# Side-chain replacements in an antibody Fv against a mycobacterial H protein

The binder covers a surface of β-strands and loops, bordered by helical residues, on the lipoyl-binding domain of the glycine cleavage system H protein from Mycobacterium tuberculosis. Acidic side chains lie among exposed aromatic and aliphatic ones on this face. All structures and binding outcomes described here come from computation, and none is measured.

Target sequence: TVRVGITDYAQSALGDVVFVQLPVIGTAVTAGETFGEVESTKSVSDLYAPISGKVSEVNSDLDGTPQLVNSDPYGAGWLLDIQ

Starting Fv: VH: QVQLVQSGAEVKKPGSSVKVSCKASGYTFTSYYISWVRQAPGQGLEYLGYIRFKNLVANYNDKFKGRVTITADKSTSTAYMELSSLRSEDTAVYYCARTDMLLPEGELDVWGQGTMVTVSS VL: DVVMTQSPLSLPVTLGQPASISCRSSQSIQDFFGINDLYWFQQRPGQSPRRLIYKVSNRFSGVPDRFSGSGSGTDFTLKISRVEAEDVGVYYCMQGLFLIRTFGQGTKLEIK

The predicted pose of the binder on its target:
Amino acid sequence: TVRVGITDYAQSALGDVVFVQLPVIGTAVTAGETFGEVESTKSVSDLYAPISGKVSEVNSDLDGTPQLVNSDPYGAGWLLDIQ
Amino acid sequence: QVQLVQSGAEVKKPGSSVKVSCKASGYTFTSYYISWVRQAPGQGLEYLGYIRFKNLVANYNDKFKGRVTITADKSTSTAYMELSSLRSEDTAVYYCARTDMLLPEGELDVWGQGTMVTVSS
Amino acid sequence: DVVMTQSPLSLPVTLGQPASISCRSSQSIQDFFGINDLYWFQQRPGQSPRRLIYKVSNRFSGVPDRFSGSGSGTDFTLKISRVEAEDVGVYYCMQGLFLIRTFGQGTKLEIK
């Protein structure tokens, strides 16, 4: 199981995150292909899977508090788990 | 099968408002947003803005100076675009189109049939 | 604002011959991950626009392989290897990087 997040460098480059769209648990993802989207105040960016597998967990806190991606990218700002 | 069905053609006087509907069917609601694009007769495509169905937040093209309002009703899977203070140059076909935020191929992947709005005195 | 500039604006083509349409963005449309958010749409006479190419070079399902996209930097190209009668219409490029998308002016493809 691999927990996926955005690095501190990447979140800083994206700017203030206002929305994150993630797939539902059970979704198959493919390494190097998109699995979701992050939106900042100015632009959108696709999110790319680091490995292939199935989504086993999703961080539901990002629905209400997407700024966790900026403030705690290696902790509470995680995105999803891939099995 | 995903479909977007829009309301019928409208003829309006300058200074009035128009509200166009776009009913979505055949898909799961939470990962999509609806965009509005217009095309004046003989002209190209112009993006008006969009609304995300998940949280009902809309974003607008500043060119319209707050004249456009985009809303949605989750219970009917219907998005709306209202354009106020109509001018003759607002005469156009208005399209809705959806984006699936989970897919790279999801950008404006399904379009409605278009709604002709004619503004004339 | 990102301006998308297409050329030519009018493209008469002999049936069976290739066609090429250029699209240039006024600034980078590359996302943080290095992917250019460039899309192509086809609008046949009397119809709504329809999807053709996503992310520069990827065909949507159901799009014939005679359509191909390419490009880098700010310069992008749509090619049709052998034009068929059903290809008549207007072709638009679009950037999807910024919240408010912008389209090129359109290129009208006609059989001469």
């Amino acid at each position: 199981t691999v927990r996926v997040g955005i690095t501190d460098y990447a979140q800083s480059a994206l700017g203030d995150v206002v929305f994150v769209q993630l797939p539902v648990i059970g979704t198959a993802v493919t390494a190097g292909e998109t699995f979701g989207e992050v939106e900042s105040t100015k632009s959108v960016s696709d999110l790319y899977a680091p490995i292939s597998g199935k989504v086993s967990e999703v961080n539901s806190d990002l629905d209400g508090t997407p700024q966790l991606v900026n403030s705690d990218p290696y902790g509470a700002g995680w995105l999803l788990d891939i099995q | 099968q995903v479909q977007l069905v829009q309301s019928g053609a409208e003829v309006k006087k300058p200074g009035s408002s128009v509200k166009v509907s776009c009913k979505a069917s055949g898909y799961t609601f939470t990962s999509y947003y609806i965009s509005w694009v217009r095309q004046a007769p003989g002209q190209g495509l112009e993006y008006l803005g969009y609304i995300r169905f998940k949280n009902l937040v809309a974003n607008y093209n500043d060119k319209f100076k707050g004249r456009v309002t985009i809303t949605a009703d989750k219970s009917t899977s219907t998005a709306y675009m209202e354009l106020s203070s109509l001018r003759s140059e607002d005469t156009a076909v208005y399209y809705c189109a959806r984006t699936d935020m989970l897919l790279p191929e999801g950008e404006l992947d399904v379009w409605g049939q278009g709604t002709m709005v004619t503004v004339s005195s | 604002d990102v301006v998308m500039t297409q050329s030519p604006l009018s493209l008469p083509v002999t049936l069976g011959q290739p066609a090429s349409i250029s699209c240039r963005s006024s600034q980078s449309i590359q996302d943080f991950f290095g992917i250019n958010d460039l899309y192509w749409f086809q609008q046949r006479p009397g119809q709504s626009p329809r999807r053709l190419i996503y992310k520069v070079s990827n065909r949507f399902s159901g799009v014939p392989d005679r359509f191909s996209g390419s490009g880098s930097g700010t310069d992008f190209t749509l090619k049709i290897s052998r034009v068929e009668a059903e290809d008549v219409g207007v072709y638009y490029c679009m950037q999807g990087l910024f919240l408010i998308r912008t389209f090129g002016q359109g290129t009208k493809l006609e059989i001469k």

Numbering is sequential along each chain and follows no antibody scheme. Binder residues are marked heavy or light. Each round modifies the reference, meaning the best design so far, and is judged against it.

## Round 1: heavy S31N

Heavy S31N seems not to matter for predicted binding. The CDR-H1 serine only grazes target Q21, whereas asparagine forms a hydrogen bond with it. That bond may do little more than replace bonds to water, and the starting design remains the reference.

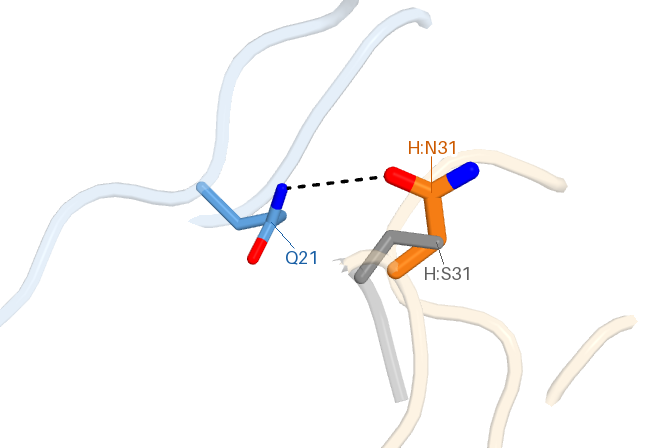
Heavy S31N beside target Q21, with the old side chain in gray, the new one in orange and the target in blue. In every panel, a dashed line is a polar contact in that particular model; the discussion ignores those that don't recur across predictions.

## Round 2: heavy L102Y

Following heavy L102Y, the complex is predicted to be less stable. Leucine in CDR-H3 rests against target Q21, L22 and P23. The tyrosine variant cannot be placed reliably, so a poor fit of the ring is only an inference. Leucine stays.

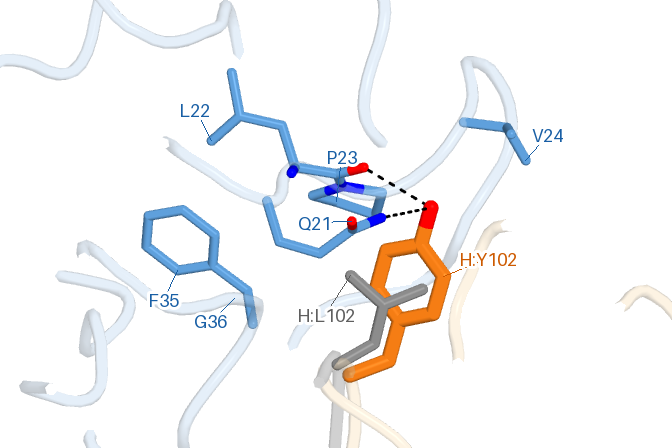
Heavy L102Y with target Q21, L22, P23 and their neighbours.

## Round 3: heavy N55L

Introduced into CDR-H2, heavy N55L severely compromises the predicted affinity and is discarded. Asparagine lies against target F19, where leucine might seem a natural partner. The variant's binding geometry is too uncertain to explain the loss, though the position may need a polar group.

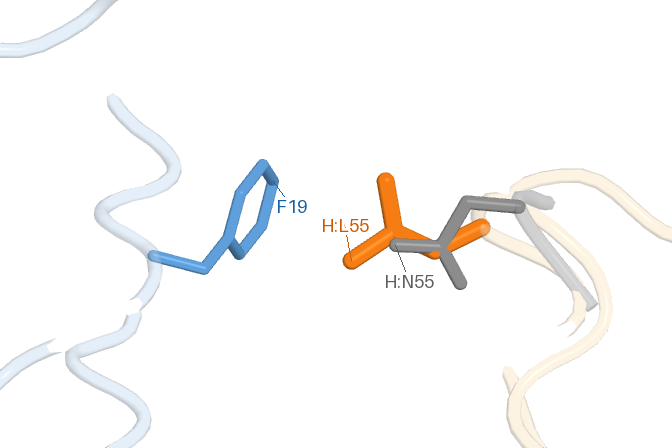
Heavy N55L near target F19, with the old binder superimposed on the new pose.

## Round 4: heavy M101I

Heavy M101I appears to leave modelled binding much as it is. The CDR-H3 methionine touches target F19, Q21 and E37, and the shorter isoleucine loses F19. A new salt bridge from heavy R52 to target E37 may help compensate. Methionine is retained.

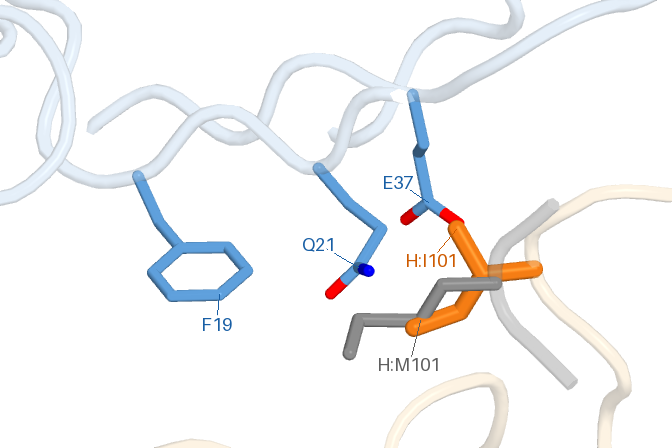
Heavy M101I among target F19, Q21 and E37.

## Round 5: heavy L103Q

With heavy L103Q, the computed complex is about equally stable. This CDR-H3 leucine scarcely reaches target T34, and glutamine finds no lasting partner, which suggests that the side chain contributes little directly. The reference is unchanged.

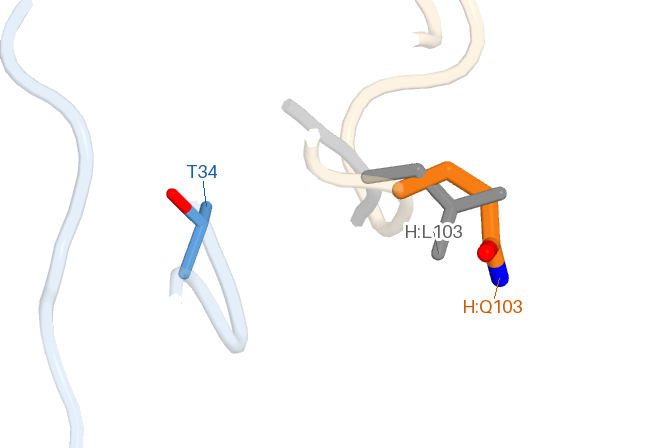
Heavy L103Q next to target T34.

## Round 6: heavy S31Y

Heavy S31Y roughly conserves the expected affinity and is not kept. Tyrosine leans on target Q21, which serine only brushes. Since neither a ring nor the earlier amide brings a benefit, closer contact from this position seems to be worth little.

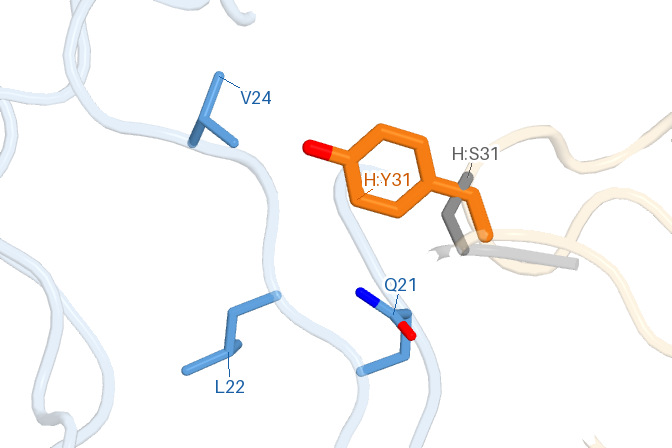
Heavy S31Y with target Q21, L22 and V24.

## Round 7: heavy M101I + light L97T

Heavy M101I + light L97T makes no evident difference to predicted binding. Isoleucine again gives up target F19. In CDR-L3, threonine preserves leucine's hydrogen bond to target V44, a link between backbones that needs no particular side chain. Neither replacement is adopted.

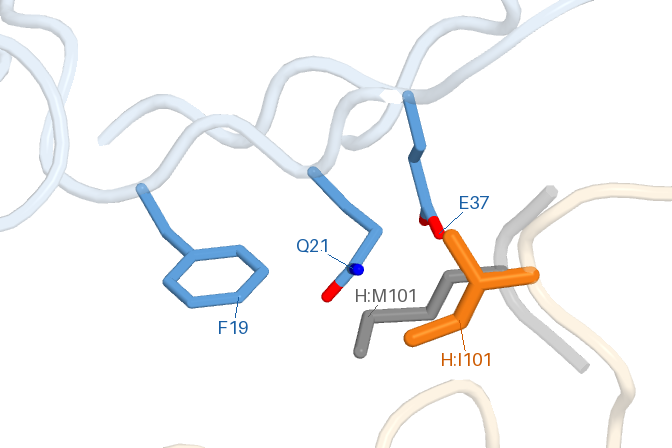
Heavy M101I, one of the pair, facing target F19, Q21 and E37.

## Round 8: light F32I

After light F32I, the modelled complex is more stable, and the variant becomes the reference. Phenylalanine in CDR-L1 contacts target A10 and A13. Isoleucine keeps both and adds target L14 and S45, so the branched side chain may settle more closely against this largely nonpolar helical edge.

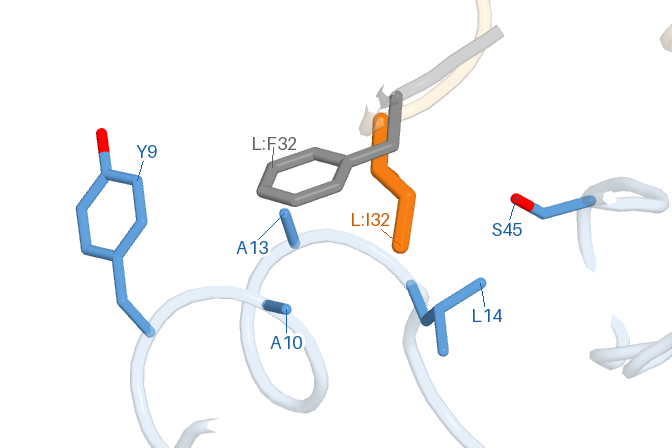
Light F32I with target Y9, A10, A13, L14 and S45.

## Round 9: heavy L102M + light I32Y

Introduced together, heavy L102M + light I32Y give a similar predicted affinity, and the reference stands. Flexible methionine reproduces leucine's contacts with target Q21, L22 and P23. Tyrosine holds target A10, L14 and S45 while exchanging A13 for V38. Both seem tolerated, although opposing effects could cancel.

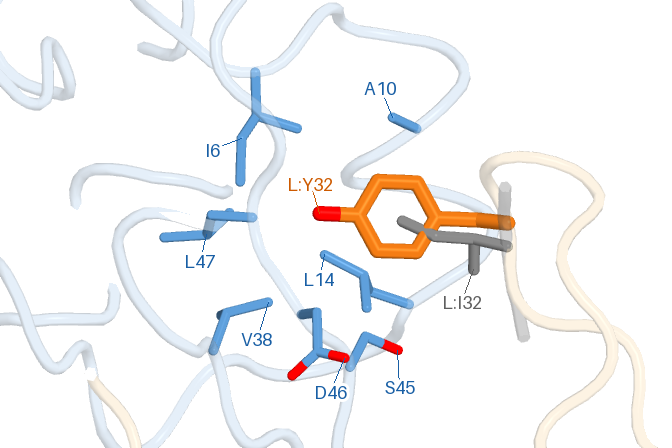
Light I32Y among target residues including A10, L14, V38 and S45.

## Round 10: heavy S31N + heavy M101I

Heavy S31N + heavy M101I seems neutral for computed binding. Asparagine turns serine's contact with target Q21 into a hydrogen bond, and isoleucine releases target F19. Heavy Y33 and R52 engage target E37, but heavy L102 loses its packing, perhaps offsetting those gains. The pair is set aside.

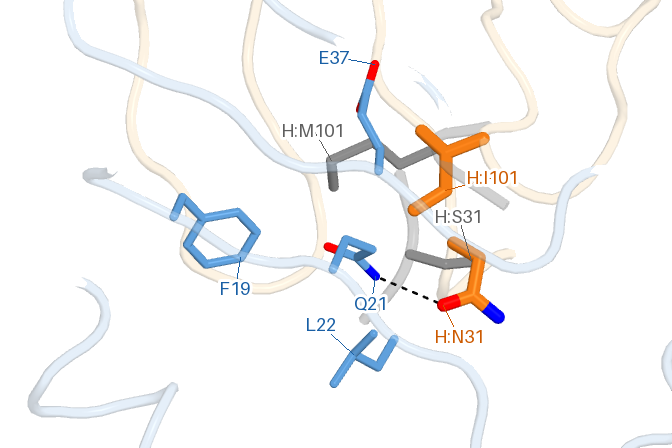
Heavy S31N + heavy M101I with target F19, Q21, L22 and E37.

## Round 11: heavy L103G + light F33Y

Following heavy L103G + light F33Y, the complex is predicted to be more stable, and both enter the reference. Glycine, like leucine, hardly meets target T34. In CDR-L1, tyrosine keeps phenylalanine's contact with target Y48, adds L47 and hydrogen-bonds to the Y48 backbone. The added hydroxyl is a plausible cause, but glycine could also change how CDR-H3 bends, and the two effects cannot be separated.

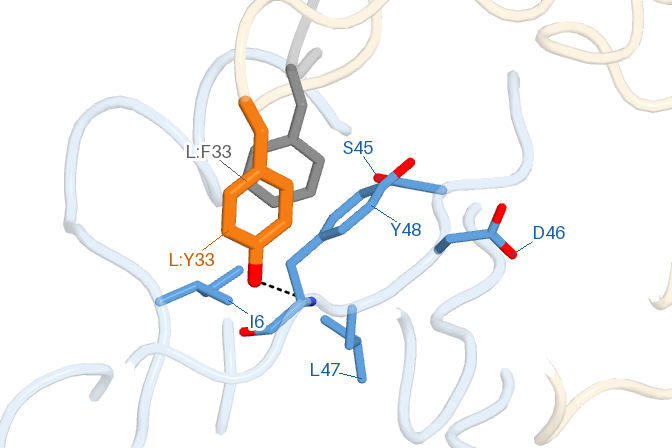
Light F33Y with target I6, S45, D46, L47 and Y48.

## Round 12: heavy Y33R

Heavy Y33R slightly improves the expected affinity and is carried forward. The CDR-H1 tyrosine makes only glancing contact with target E37 and V44, while arginine forms a salt bridge with E37. A long, positive side chain probably suits this acidic strand.

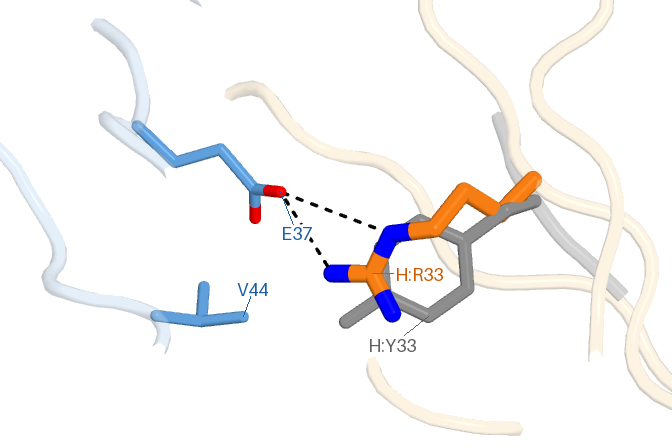
Heavy Y33R beside target E37 and V44.

## Round 13: light D37F

Light D37F appears to have little effect on predicted binding. It removes a CDR-L1 negative charge near the likewise negative target D46 and sets a ring against target V44. Any benefit may be offset as light I32 loses target S45 and light I35 loses target Y48. Aspartate remains.

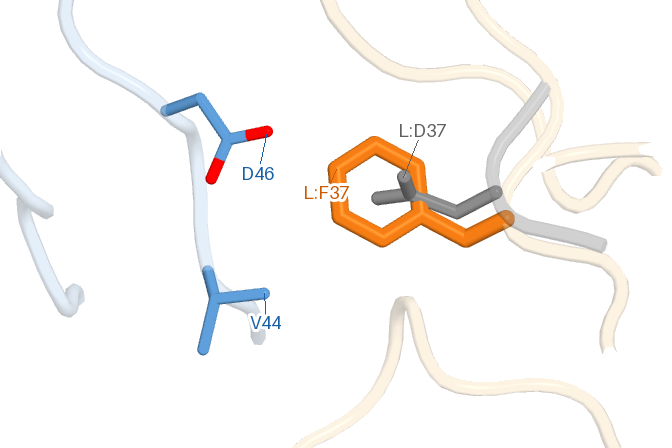
Light D37F near target V44 and D46.

## Round 14: light L99Y

With light L99Y, the computed complex is less stable, so leucine is kept. From CDR-L3 it fits against target E39, K42 and S43, whereas tyrosine merely skims E39, T41, K42 and V44. The rigid ring seems less able to follow this target loop.

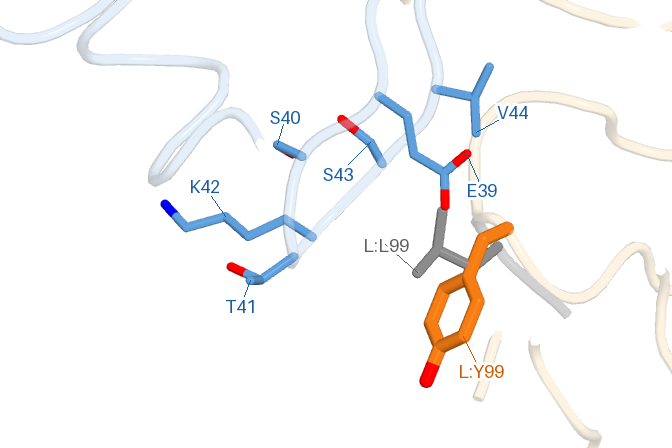
Light L99Y along the target stretch from E39 to V44.

## Round 15: light I35R

Placed in CDR-L1, light I35R leaves the modelled affinity about the same. Arginine maintains isoleucine's contact with target Y48 and adds a hydrogen bond to the backbone of target G32. Immobilizing so flexible a side chain may cost what the bond provides. The replacement is not retained.

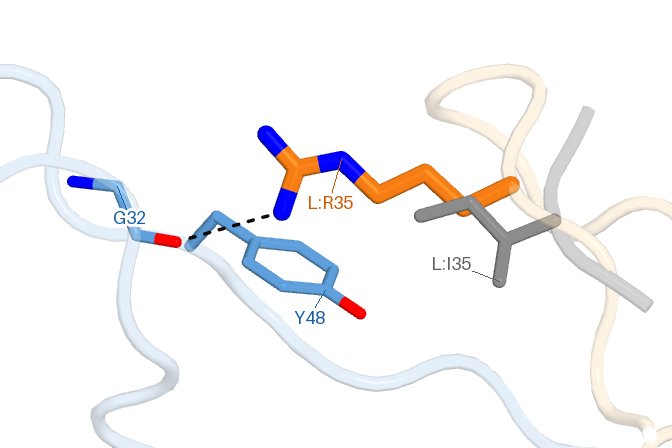
Light I35R with target G32 and Y48.

## Round 16: heavy N55D

Heavy N55D is predicted to help binding and joins the reference. Aspartate lies against target F19 just as asparagine does, so the contacts do not explain the gain. Its charge might steady CDR-H2 near the positive heavy R52 and K54, and a polar role in the loop would also fit the large loss with leucine.

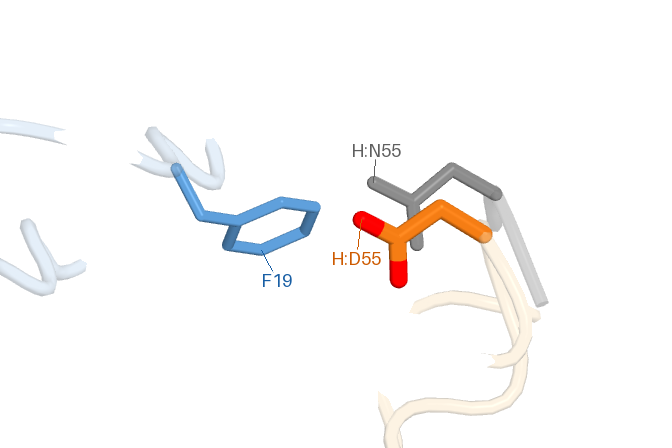
Heavy N55D next to target F19.

## Round 17: heavy L102F

After heavy L102F, the modelled complex is less stable, and leucine stays. Phenylalanine preserves the contacts with target Q21, L22 and P23 and the backbone hydrogen bond to target T34, and even reaches target F35. The contacts alone do not account for the loss, but the similar outcome with tyrosine suggests that a ring fits poorly here.

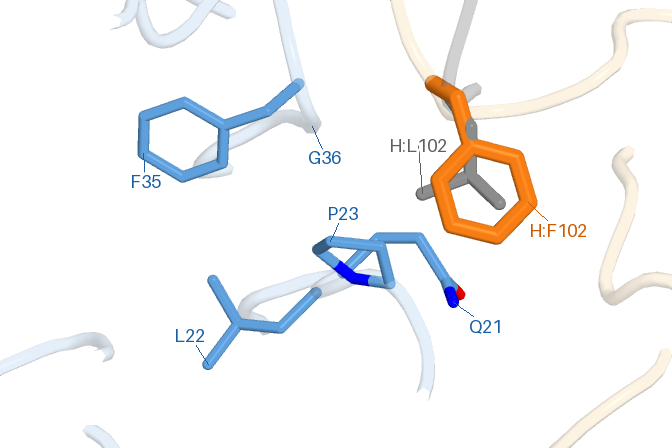
Heavy L102F with target Q21, L22, P23, F35 and G36.

## The resulting design and the target's preferences

The best design of the series carries heavy Y33R + heavy N55D + heavy L103G + light F32I + light F33Y, and its predicted binding is far better than that of the starting Fv.

Final Fv: VH: QVQLVQSGAEVKKPGSSVKVSCKASGYTFTSYRISWVRQAPGQGLEYLGYIRFKDLVANYNDKFKGRVTITADKSTSTAYMELSSLRSEDTAVYYCARTDMLGPEGELDVWGQGTMVTVSS VL: DVVMTQSPLSLPVTLGQPASISCRSSQSIQDIYGINDLYWFQQRPGQSPRRLIYKVSNRFSGVPDRFSGSGSGTDFTLKISRVEAEDVGVYYCMQGLFLIRTFGQGTKLEIK

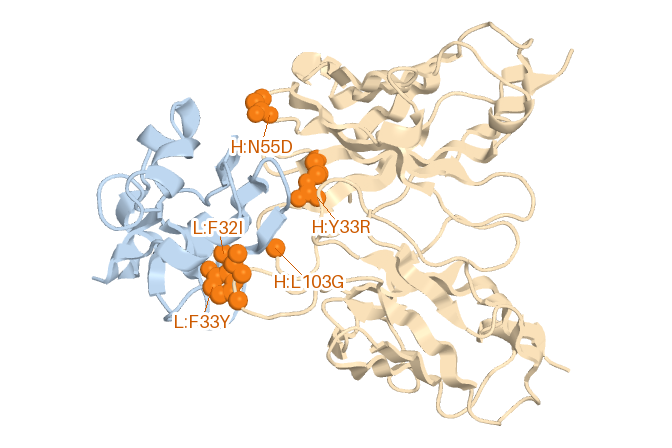
The final complex, with the target in pale blue, the binder in pale orange and side chains that differ from the start as orange spheres.

The predictions favor a binder that meets the target's acidic residues with positive ones. Heavy R33 pairs with target E37, heavy R52 with target E39, heavy K54 with target D63 and light K55 with target D46, although only the first pairing is tested by replacement. Heavy Y50 and N59 add hydrogen bonds to target E39. Beside target F19, heavy position 55 does best with a small polar side chain, preferably aspartate.

For packing, the predictions favor leucine at heavy 102 and light 99, and isoleucine over phenylalanine at light 32, where tyrosine also seems tolerated. Tyrosine at light 33, bonded to the backbone of target Y48, is favored in company with glycine at heavy 103.

The choices to avoid are aromatic rings at heavy 102, tyrosine at light 99 and, above all, leucine at heavy 55. Heavy 31 and 101 and light 35, 37 and 97 accept the replacements tried with little predicted change, so an added contact is not enough reason to expect tighter binding.